The target is a pentapeptide repeat-containing protein from Alphaproteobacteria.

Target sequence: MHTIAKHHEEVLDLSGAFIRRTNLDGANLAKANLTGADCTNVSFRGANFSGAILDGTILRGADLSDAIGLDKAQLSKAIIDKSTVLPNYLR

Starting minibinder sequence: EEEEEEEESELSIELMLKIIQLMIKYAEKNGMKNLGDVLKKFAKEFKKQKDEEEARKIAKKIFKVFAKNI

Predicted starting complex, target first:
Amino acid sequence: MHTIAKHHEEVLDLSGAFIRRTNLDGANLAKANLTGADCTNVSFRGANFSGAILDGTILRGADLSDAIGLDKAQLSKAIIDKSTVLPNYLR
Amino acid sequence: EEEEEEEESELSIELMLKIIQLMIKYAEKNGMKNLGDVLKKFAKEFKKQKDEEEARKIAKKIFKVFAKNI
């Protein structure tokens, strides 16, 4: 029971991380803490952002195409610009 | 560049890769699937670097991410 719950509820802490130019396509970032992380030019195609914390997350040039579970409230707290590729459902 | 005066730089890069691989194994053994997956993706980027300084920058981010999640 304990092990199963731990295996299924993993939450990543990436706060403050410098992960520029990394390919994180398909990564499970559900409920992950990305507060203040530098994700400049990171590929997040198809990554799961459900419940992820994006406060101050730098997403300039990041590719969020097909990202799952991303909403406007999360993105409003992130740092994006015209180079950030948003999934169609958030245009 | 080819003549390593054994400043431990080359051994440090090779050692960093070994440490990263051990971190991935640790995550897998402890059921930390998401951490392990992310570390593998960072390790792939680390291995692609031909510039030692860029490789060290990637290794530093890997070490920090690992430390935050154990």

All structures and effects on binding described here are computed, not measured.

The first mutant of the starting template changes Leu35 to Ile, Lys41 to His and Phe42 to Tyr, all in binder helix 2. Leu35 packs against target Leu12 and hydrogen-bonds through its backbone to Glu10. Lys41 lies on target Leu24 and Ala27 and bonds to the Asp25 backbone, while Phe42 covers target Ile19, Thr22 and Leu24. The mutant is predicted to bind far worse and is discarded. No reliable binding mode emerges. These largely nonpolar sites may tolerate altered branching or polar rings poorly, but the three effects cannot be separated.

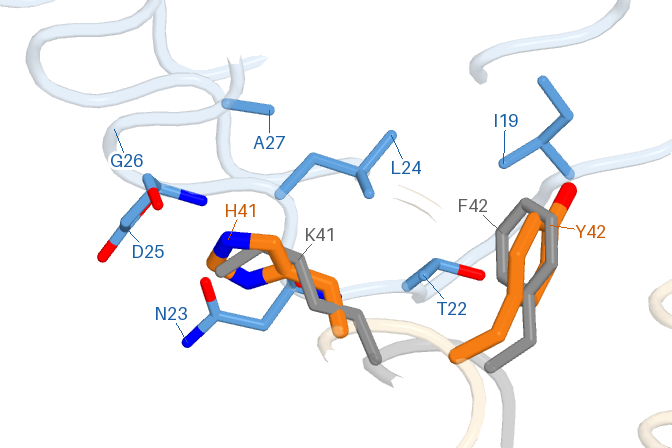
Lys41 to His and Phe42 to Tyr near target Ile19, Leu24 and Ala27, with old side chains gray, new ones orange and target residues blue. Throughout, dashed lines are the polar contacts of just the one model drawn; a bond that most other predictions lack is treated as absent in the text.

Next, Lys33 to Asp in helix 2 is paired with Val65 to Leu in helix 3. Lys33 hydrogen-bonds to target Glu10 through its backbone, and Val65 rests on target Leu14. Predicted binding is essentially unchanged, so the template stays. Both contacts survive, presumably because a backbone bond does not depend on side-chain charge and leucine offers much the same aliphatic surface as valine.

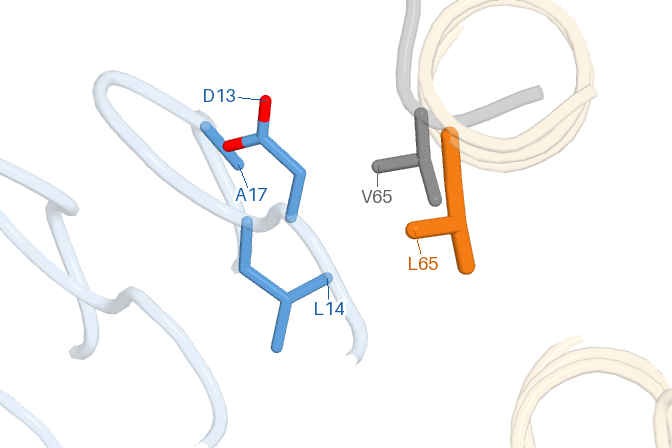
Val65 to Leu, with target Asp13, Leu14 and Ala17.

Gly31 to Ser alters a loop residue that only grazes target Glu10. It comes with Asn34 to Asp in helix 2, where the asparagine hydrogen-bonds with target Glu10 and packs against Glu10, Leu12 and Asn28. The pair greatly underperforms the template in silico, and the binder cannot be placed with confidence. A new carboxylate beside target Glu10 could be repelled, or the loop may need the flexibility of glycine.

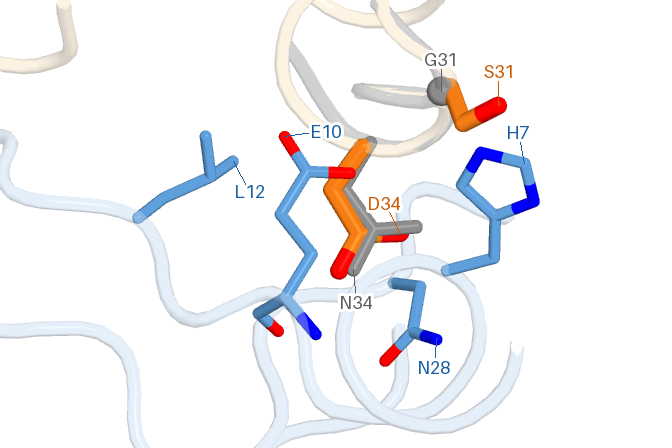
Asn34 to Asp and Gly31 to Ser, laid onto the template pose near target Glu10, Leu12 and Asn28.

Another mutant combines Gly31 to Pro with Glu45 to Ala in helix 2. The original residues make only marginal contact, with target Glu10 and Arg21 respectively. These mutations are predicted to destabilize the complex severely, leaving no dependable pose. Such faint contacts do not explain so large a loss, though proline may distort the loop leading into helix 2.

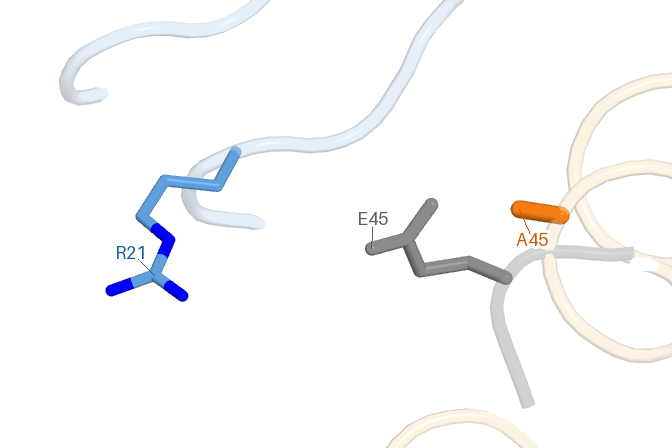
Glu45 to Ala, beside target Arg21.

Phe42 to Trp and Val65 to Phe enlarge two nonpolar residues, the former lying on target Ile19, Thr22 and Leu24 and the latter on target Leu14. The modelled interface deteriorates sharply, and no convincing complex forms. The larger rings may not fit between the helices and the target. Position 65 accepts leucine, but that tolerance need not extend to an aromatic ring.

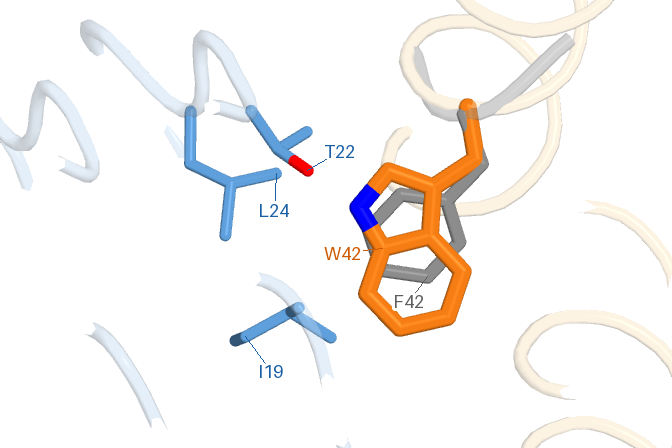
Phe42 to Trp, superimposed on the template pose with target Ile19, Thr22 and Leu24.

Met32 to Lys, in the loop, is tested with Glu45 to Asn. Met32 merely brushes target Glu10, as Glu45 does target Arg21. This mutant is predicted to bind better and becomes the template. Lys32 now packs against target Glu10, and Asn45 hydrogen-bonds to target Thr22. A positive side chain plausibly suits the acidic neighbour, while a short amide suits the threonine hydroxyl. Either may account for the gain.

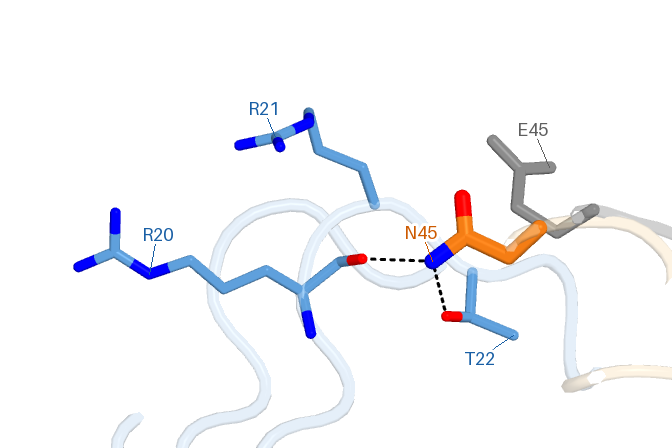
Glu45 to Asn, with target Arg20, Arg21 and Thr22.

On this template, Gly31 to Arg accompanies Leu35 to Ala. Gly31 scarcely reaches target Glu10, whereas Leu35 bonds to it through the backbone and packs against target Leu12. The mutant underperforms in silico and is dropped. Arg31 gains no firm contact, and Ala35 keeps the backbone bond but loses the packing. Uncovering target Leu12 is a likely cost, although replacing the glycine may also matter.

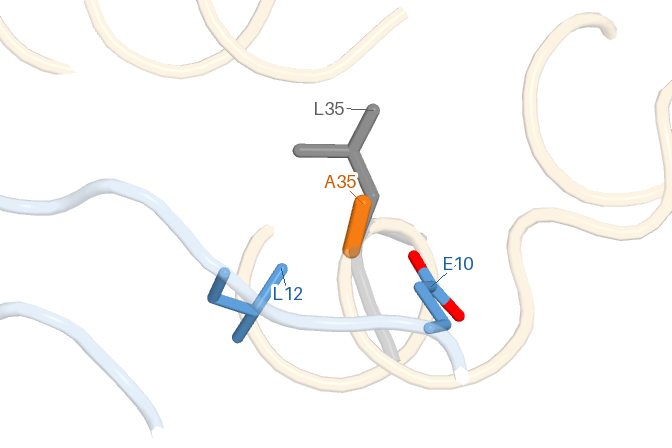
Leu35 to Ala, near target Glu10 and Leu12.

Asn34 to Gln is then combined with two helix 3 mutations, Glu53 to Asp and Lys61 to Leu. Asn34 touches target Glu10, Leu12 and Asn28, Glu53 has no persistent contact, and Lys61 in this template lies against target Phe18. The modelled interface improves greatly, and all three mutations are carried forward. Gln34 retains the earlier contacts and adds hydrogen bonds to the backbone of target Leu12, Asn28 and Ala30, probably because its amide reaches farther. Leu61 meets target Ile19, a natural aliphatic partner. Elsewhere, Asn45 gains packing and a backbone partner in target Asn23, while Phe42 loses target Thr22. No mutation is isolated as the cause.

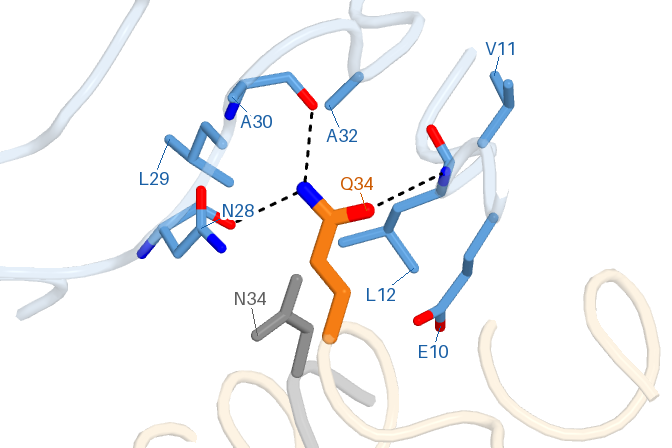
Asn34 to Gln, with target Glu10, Leu12, Asn28 and Ala30.

The next mutant carries Met16 to Leu and Lys41 to Leu. Met16, in helix 1, has no lasting contact with the target. Lys41 spans target Leu24 and Ala27 and hydrogen-bonds to the Asp25 backbone. The pair is predicted to stabilize the complex and joins the template. Leu41 keeps the packing without the hydrogen bond, Phe42 regains target Thr22, and Leu35 loses its backbone bond to target Glu10. Nonpolar coverage appears more valuable at position 41 than a charged tip, though Leu16 could help indirectly through the fold.

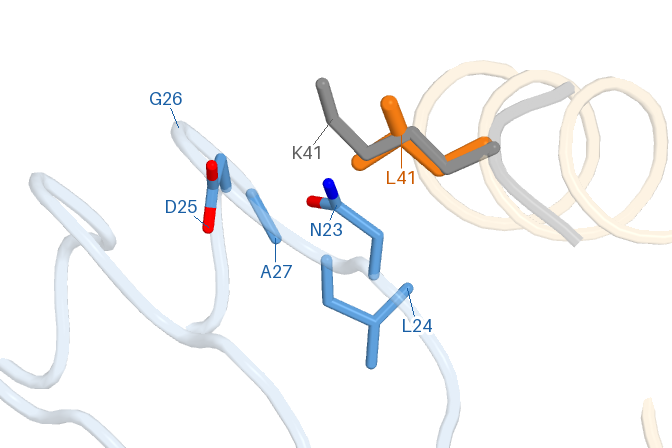
Lys41 to Leu, beside target Leu24, Asp25 and Ala27.

Leu61 to Ala and Lys68 to Arg both fall in helix 3. Leu61 contacts target Ile19, while Lys68 forms a salt bridge with target Asp13 and hydrogen-bonds to the side chain and backbone of Ser15. The mutant is predicted to bind far worse. Arg68 reproduces the lysine's contacts, but Ala61 only skims target Phe18 and Ile19, and Phe42 slips off target Thr22. Lost hydrophobic packing at position 61 is therefore the likelier explanation.

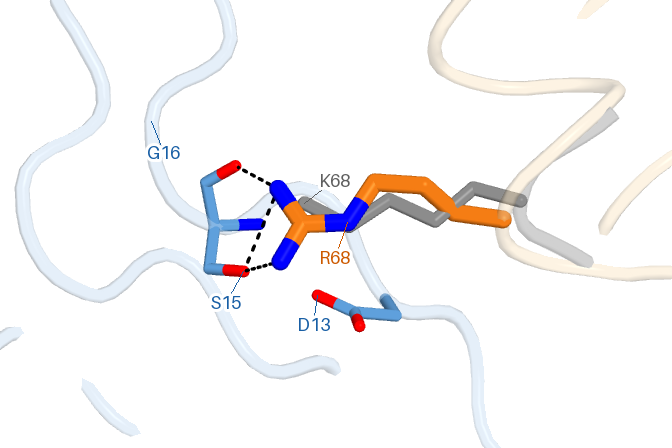
Lys68 to Arg, with target Asp13, Ser15 and Gly16.

Leu41 to Ala shortens the side chain on target Leu24 and Ala27, while Leu61 to Phe enlarges the one on target Ile19. In silico, the combination underperforms by a wide margin. Ala41 reaches only target Leu24, Phe61 switches to target Phe18, and the Asn45 hydrogen bond moves from target Asn23 to Thr22. Both sites may need leucine's size and shape as well as its hydrophobicity.

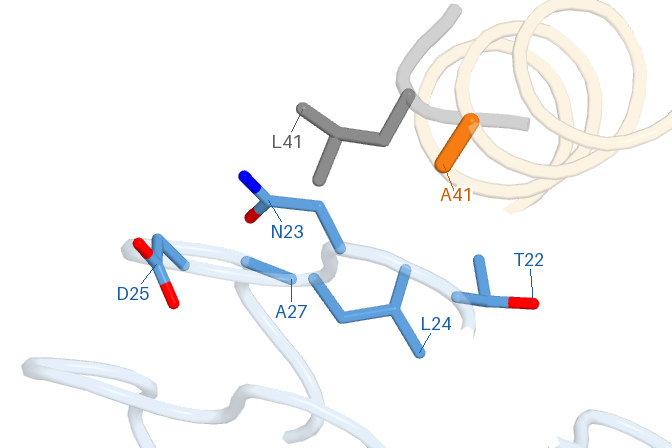
Leu41 to Ala, near target Asn23, Leu24 and Ala27.

Three helix 3 mutations follow: Glu54 to Ile, Lys68 to Gln and Asn69 to His. Glu54 has no stable target partner in this template, and Lys68 engages target Asp13 and Ser15. Asn69 sits against target Leu12 and Asp13, hydrogen-bonding to the latter's backbone. Together they are predicted to destabilize the complex strongly, and the binder's position becomes uncertain. Glutamine cannot preserve the salt bridge, and histidine may fit the backbone bond poorly.

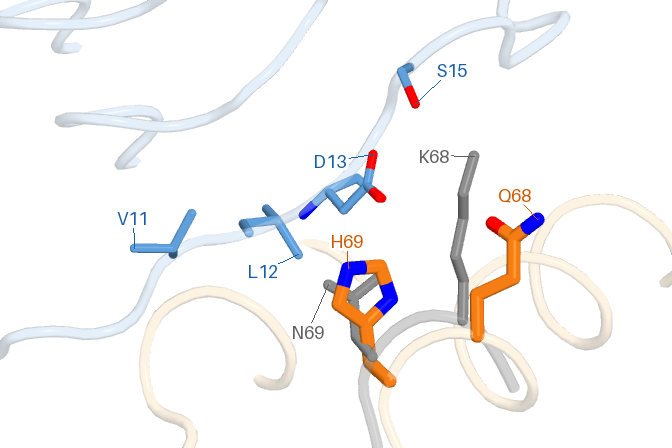
Asn69 to His and Lys68 to Gln, overlaid on the template pose with target Leu12, Asp13 and Ser15.

Gln34 to Met, Asn45 to Ser and Asn69 to Pro each replace an amide that hydrogen-bonds to the target backbone: Gln34 at Asn28 and Ala30, Asn45 at Asn23, and Asn69 at Asp13. The modelled interface deteriorates drastically, with no trustworthy pose to inspect. Loss of those bonds is a plausible cause, since methionine and proline lack side-chain donors and serine has a shorter reach. Proline may also disturb the end of helix 3.

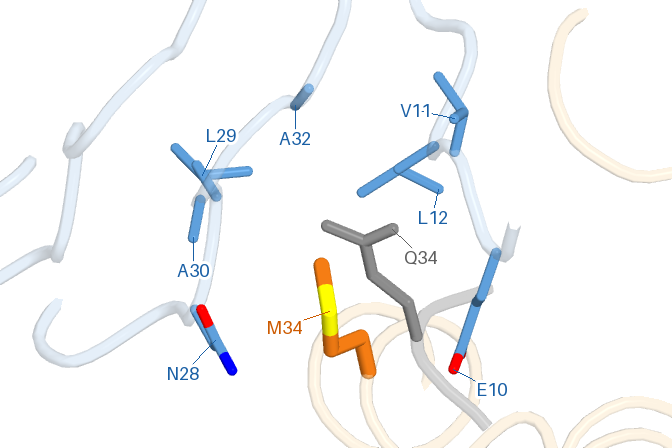
Gln34 to Met, with target Leu12, Asn28 and Ala30.

Lys32 to Arg is paired with Gln34 to Glu. Here Lys32 makes only glancing contact with target Glu10, while Gln34 packs against target Leu12 and Asn28 and bonds to the backbone of Asn28 and Ala30. The mutant is predicted to bind much worse and finds no well-defined orientation. Glutamate resembles glutamine in shape but cannot donate hydrogen bonds to backbone carbonyls. As with Asp34 earlier, a negative charge may be unwelcome near target Glu10, though neither acid is tested alone.

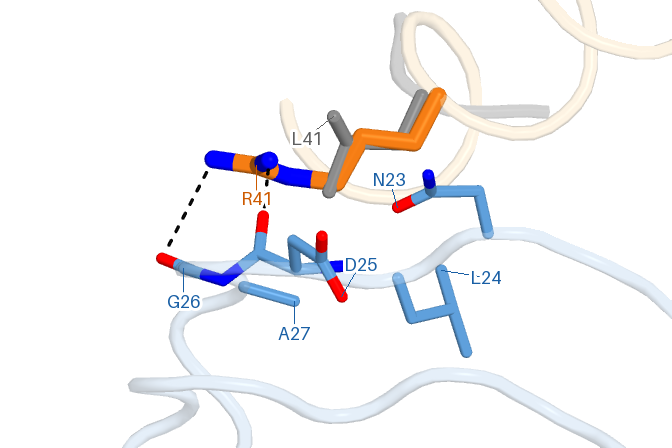
Leu41 to Arg.



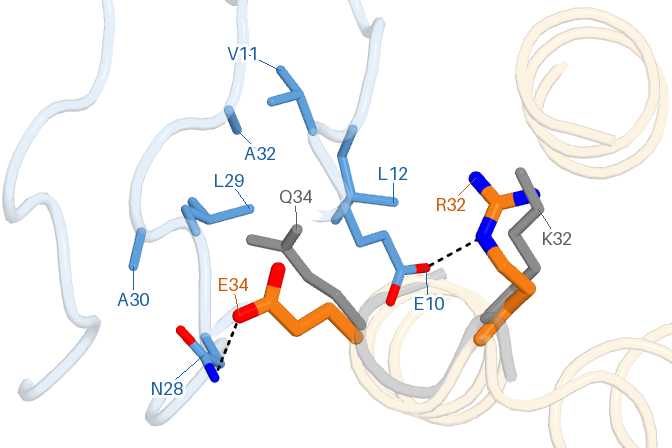
Gln34 to Glu and Lys32 to Arg, near target Glu10, Leu12, Asn28 and Ala30.

Immediately before that mutant, the same template receives Leu35 to Ser and Leu41 to Arg, replacing the leucines on target Leu12 and on target Leu24 and Ala27. This pair heavily underperforms in silico. Ser35 hydrogen-bonds to target Glu10 but leaves Leu12, Arg41 keeps its packing and bonds to the target Asp25 and Gly26 backbone, and Gln34 bonds to the target Leu12 backbone. The added polar contacts apparently do not repay the loss of leucine's nonpolar surface.

Another mutant carries Lys33 to Pro and Asp37 to Gln in helix 2, with Ile58 to Leu in helix 3. None of the original residues contacts the target consistently in this template. The mutant outperforms it in silico and takes its place. Gln37 packs against target Ala27 and hydrogen-bonds to the backbone of Gly26 and Asn28, while Pro33 lightly touches target Glu10. Lys32 and the Leu35 backbone re-engage target Glu10, and Leu61 adds target Phe18. The longer amide probably reaches groups that aspartate cannot, and proline may steady the start of the helix, but their contributions are not separated.

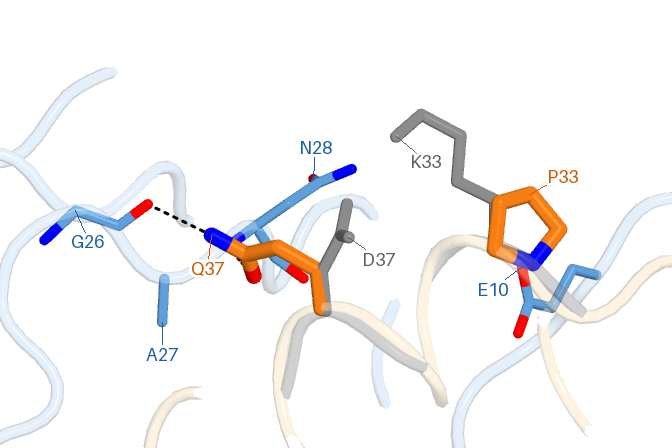
Asp37 to Gln and Lys33 to Pro, with target Glu10, Gly26, Ala27 and Asn28.

Gln37 to Tyr is combined with Leu61 to Val and Asn69 to Gly. Gln37 engages target Gly26, Ala27 and Asn28, Leu61 covers target Phe18 and Ile19, and Asn69 bonds to the target Asp13 backbone. The mutations are predicted to destabilize the complex greatly and are not kept. Tyr37 lacks the bond to target Asn28, Val61 misses target Ile19, and Gly69 makes no sustained contact. Gln34 also loses its packing on target Asn28 and its bond to Ala30. The decline probably reflects several of these losses.

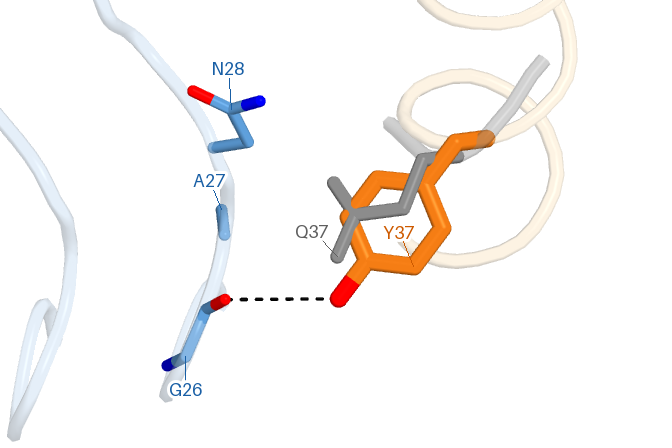
Gln37 to Tyr, beside target Gly26, Ala27 and Asn28.

The best design overall, predicted to bind far better than the start and with a confidently modelled interface, carries Met16 to Leu, Met32 to Lys, Lys33 to Pro, Asn34 to Gln, Asp37 to Gln, Lys41 to Leu, Glu45 to Asn, Glu53 to Asp, Ile58 to Leu and Lys61 to Leu.

Final sequence: EEEEEEEESELSIELLLKIIQLMIKYAEKNGKPQLGQVLKLFAKNFKKQKDEDEARKLAKLIFKVFAKNI

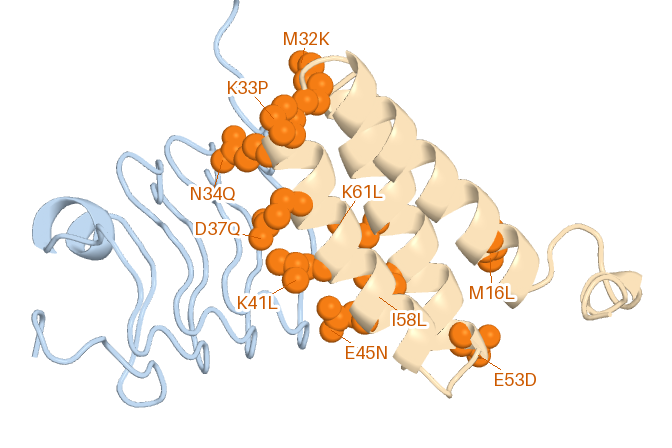
The final complex, with the target pale blue, the binder pale orange and side chains that differ from the start as orange spheres.

The predictions favor a nonpolar face on binder helices 2 and 3, laid across the target's loops. Leu35 and Val38 cover target Leu12, Leu41 covers target Leu24 and Ala27, and Phe42 meets target Ile19, Thr22 and Leu24. Leu61 rests on target Phe18 and Ile19, and valine or leucine at position 65 on target Leu14. Around this face, they favor amides that hydrogen-bond to the target backbone: Gln34, Gln37, Asn45 and Asn69. Complementary charges complete the model, with binder Lys32 by target Glu10, Lys68 on target Asp13, and Glu54 forming a salt bridge with target Arg21.

Because mutations are tested in groups, the features to avoid are inferred. The predictions disfavor acids at binder position 34, small side chains at 35, 41 or 61, larger aromatics in the nonpolar face, replacement of Gly31 or Asn69, and hydrogen bonds gained at the expense of leucine packing.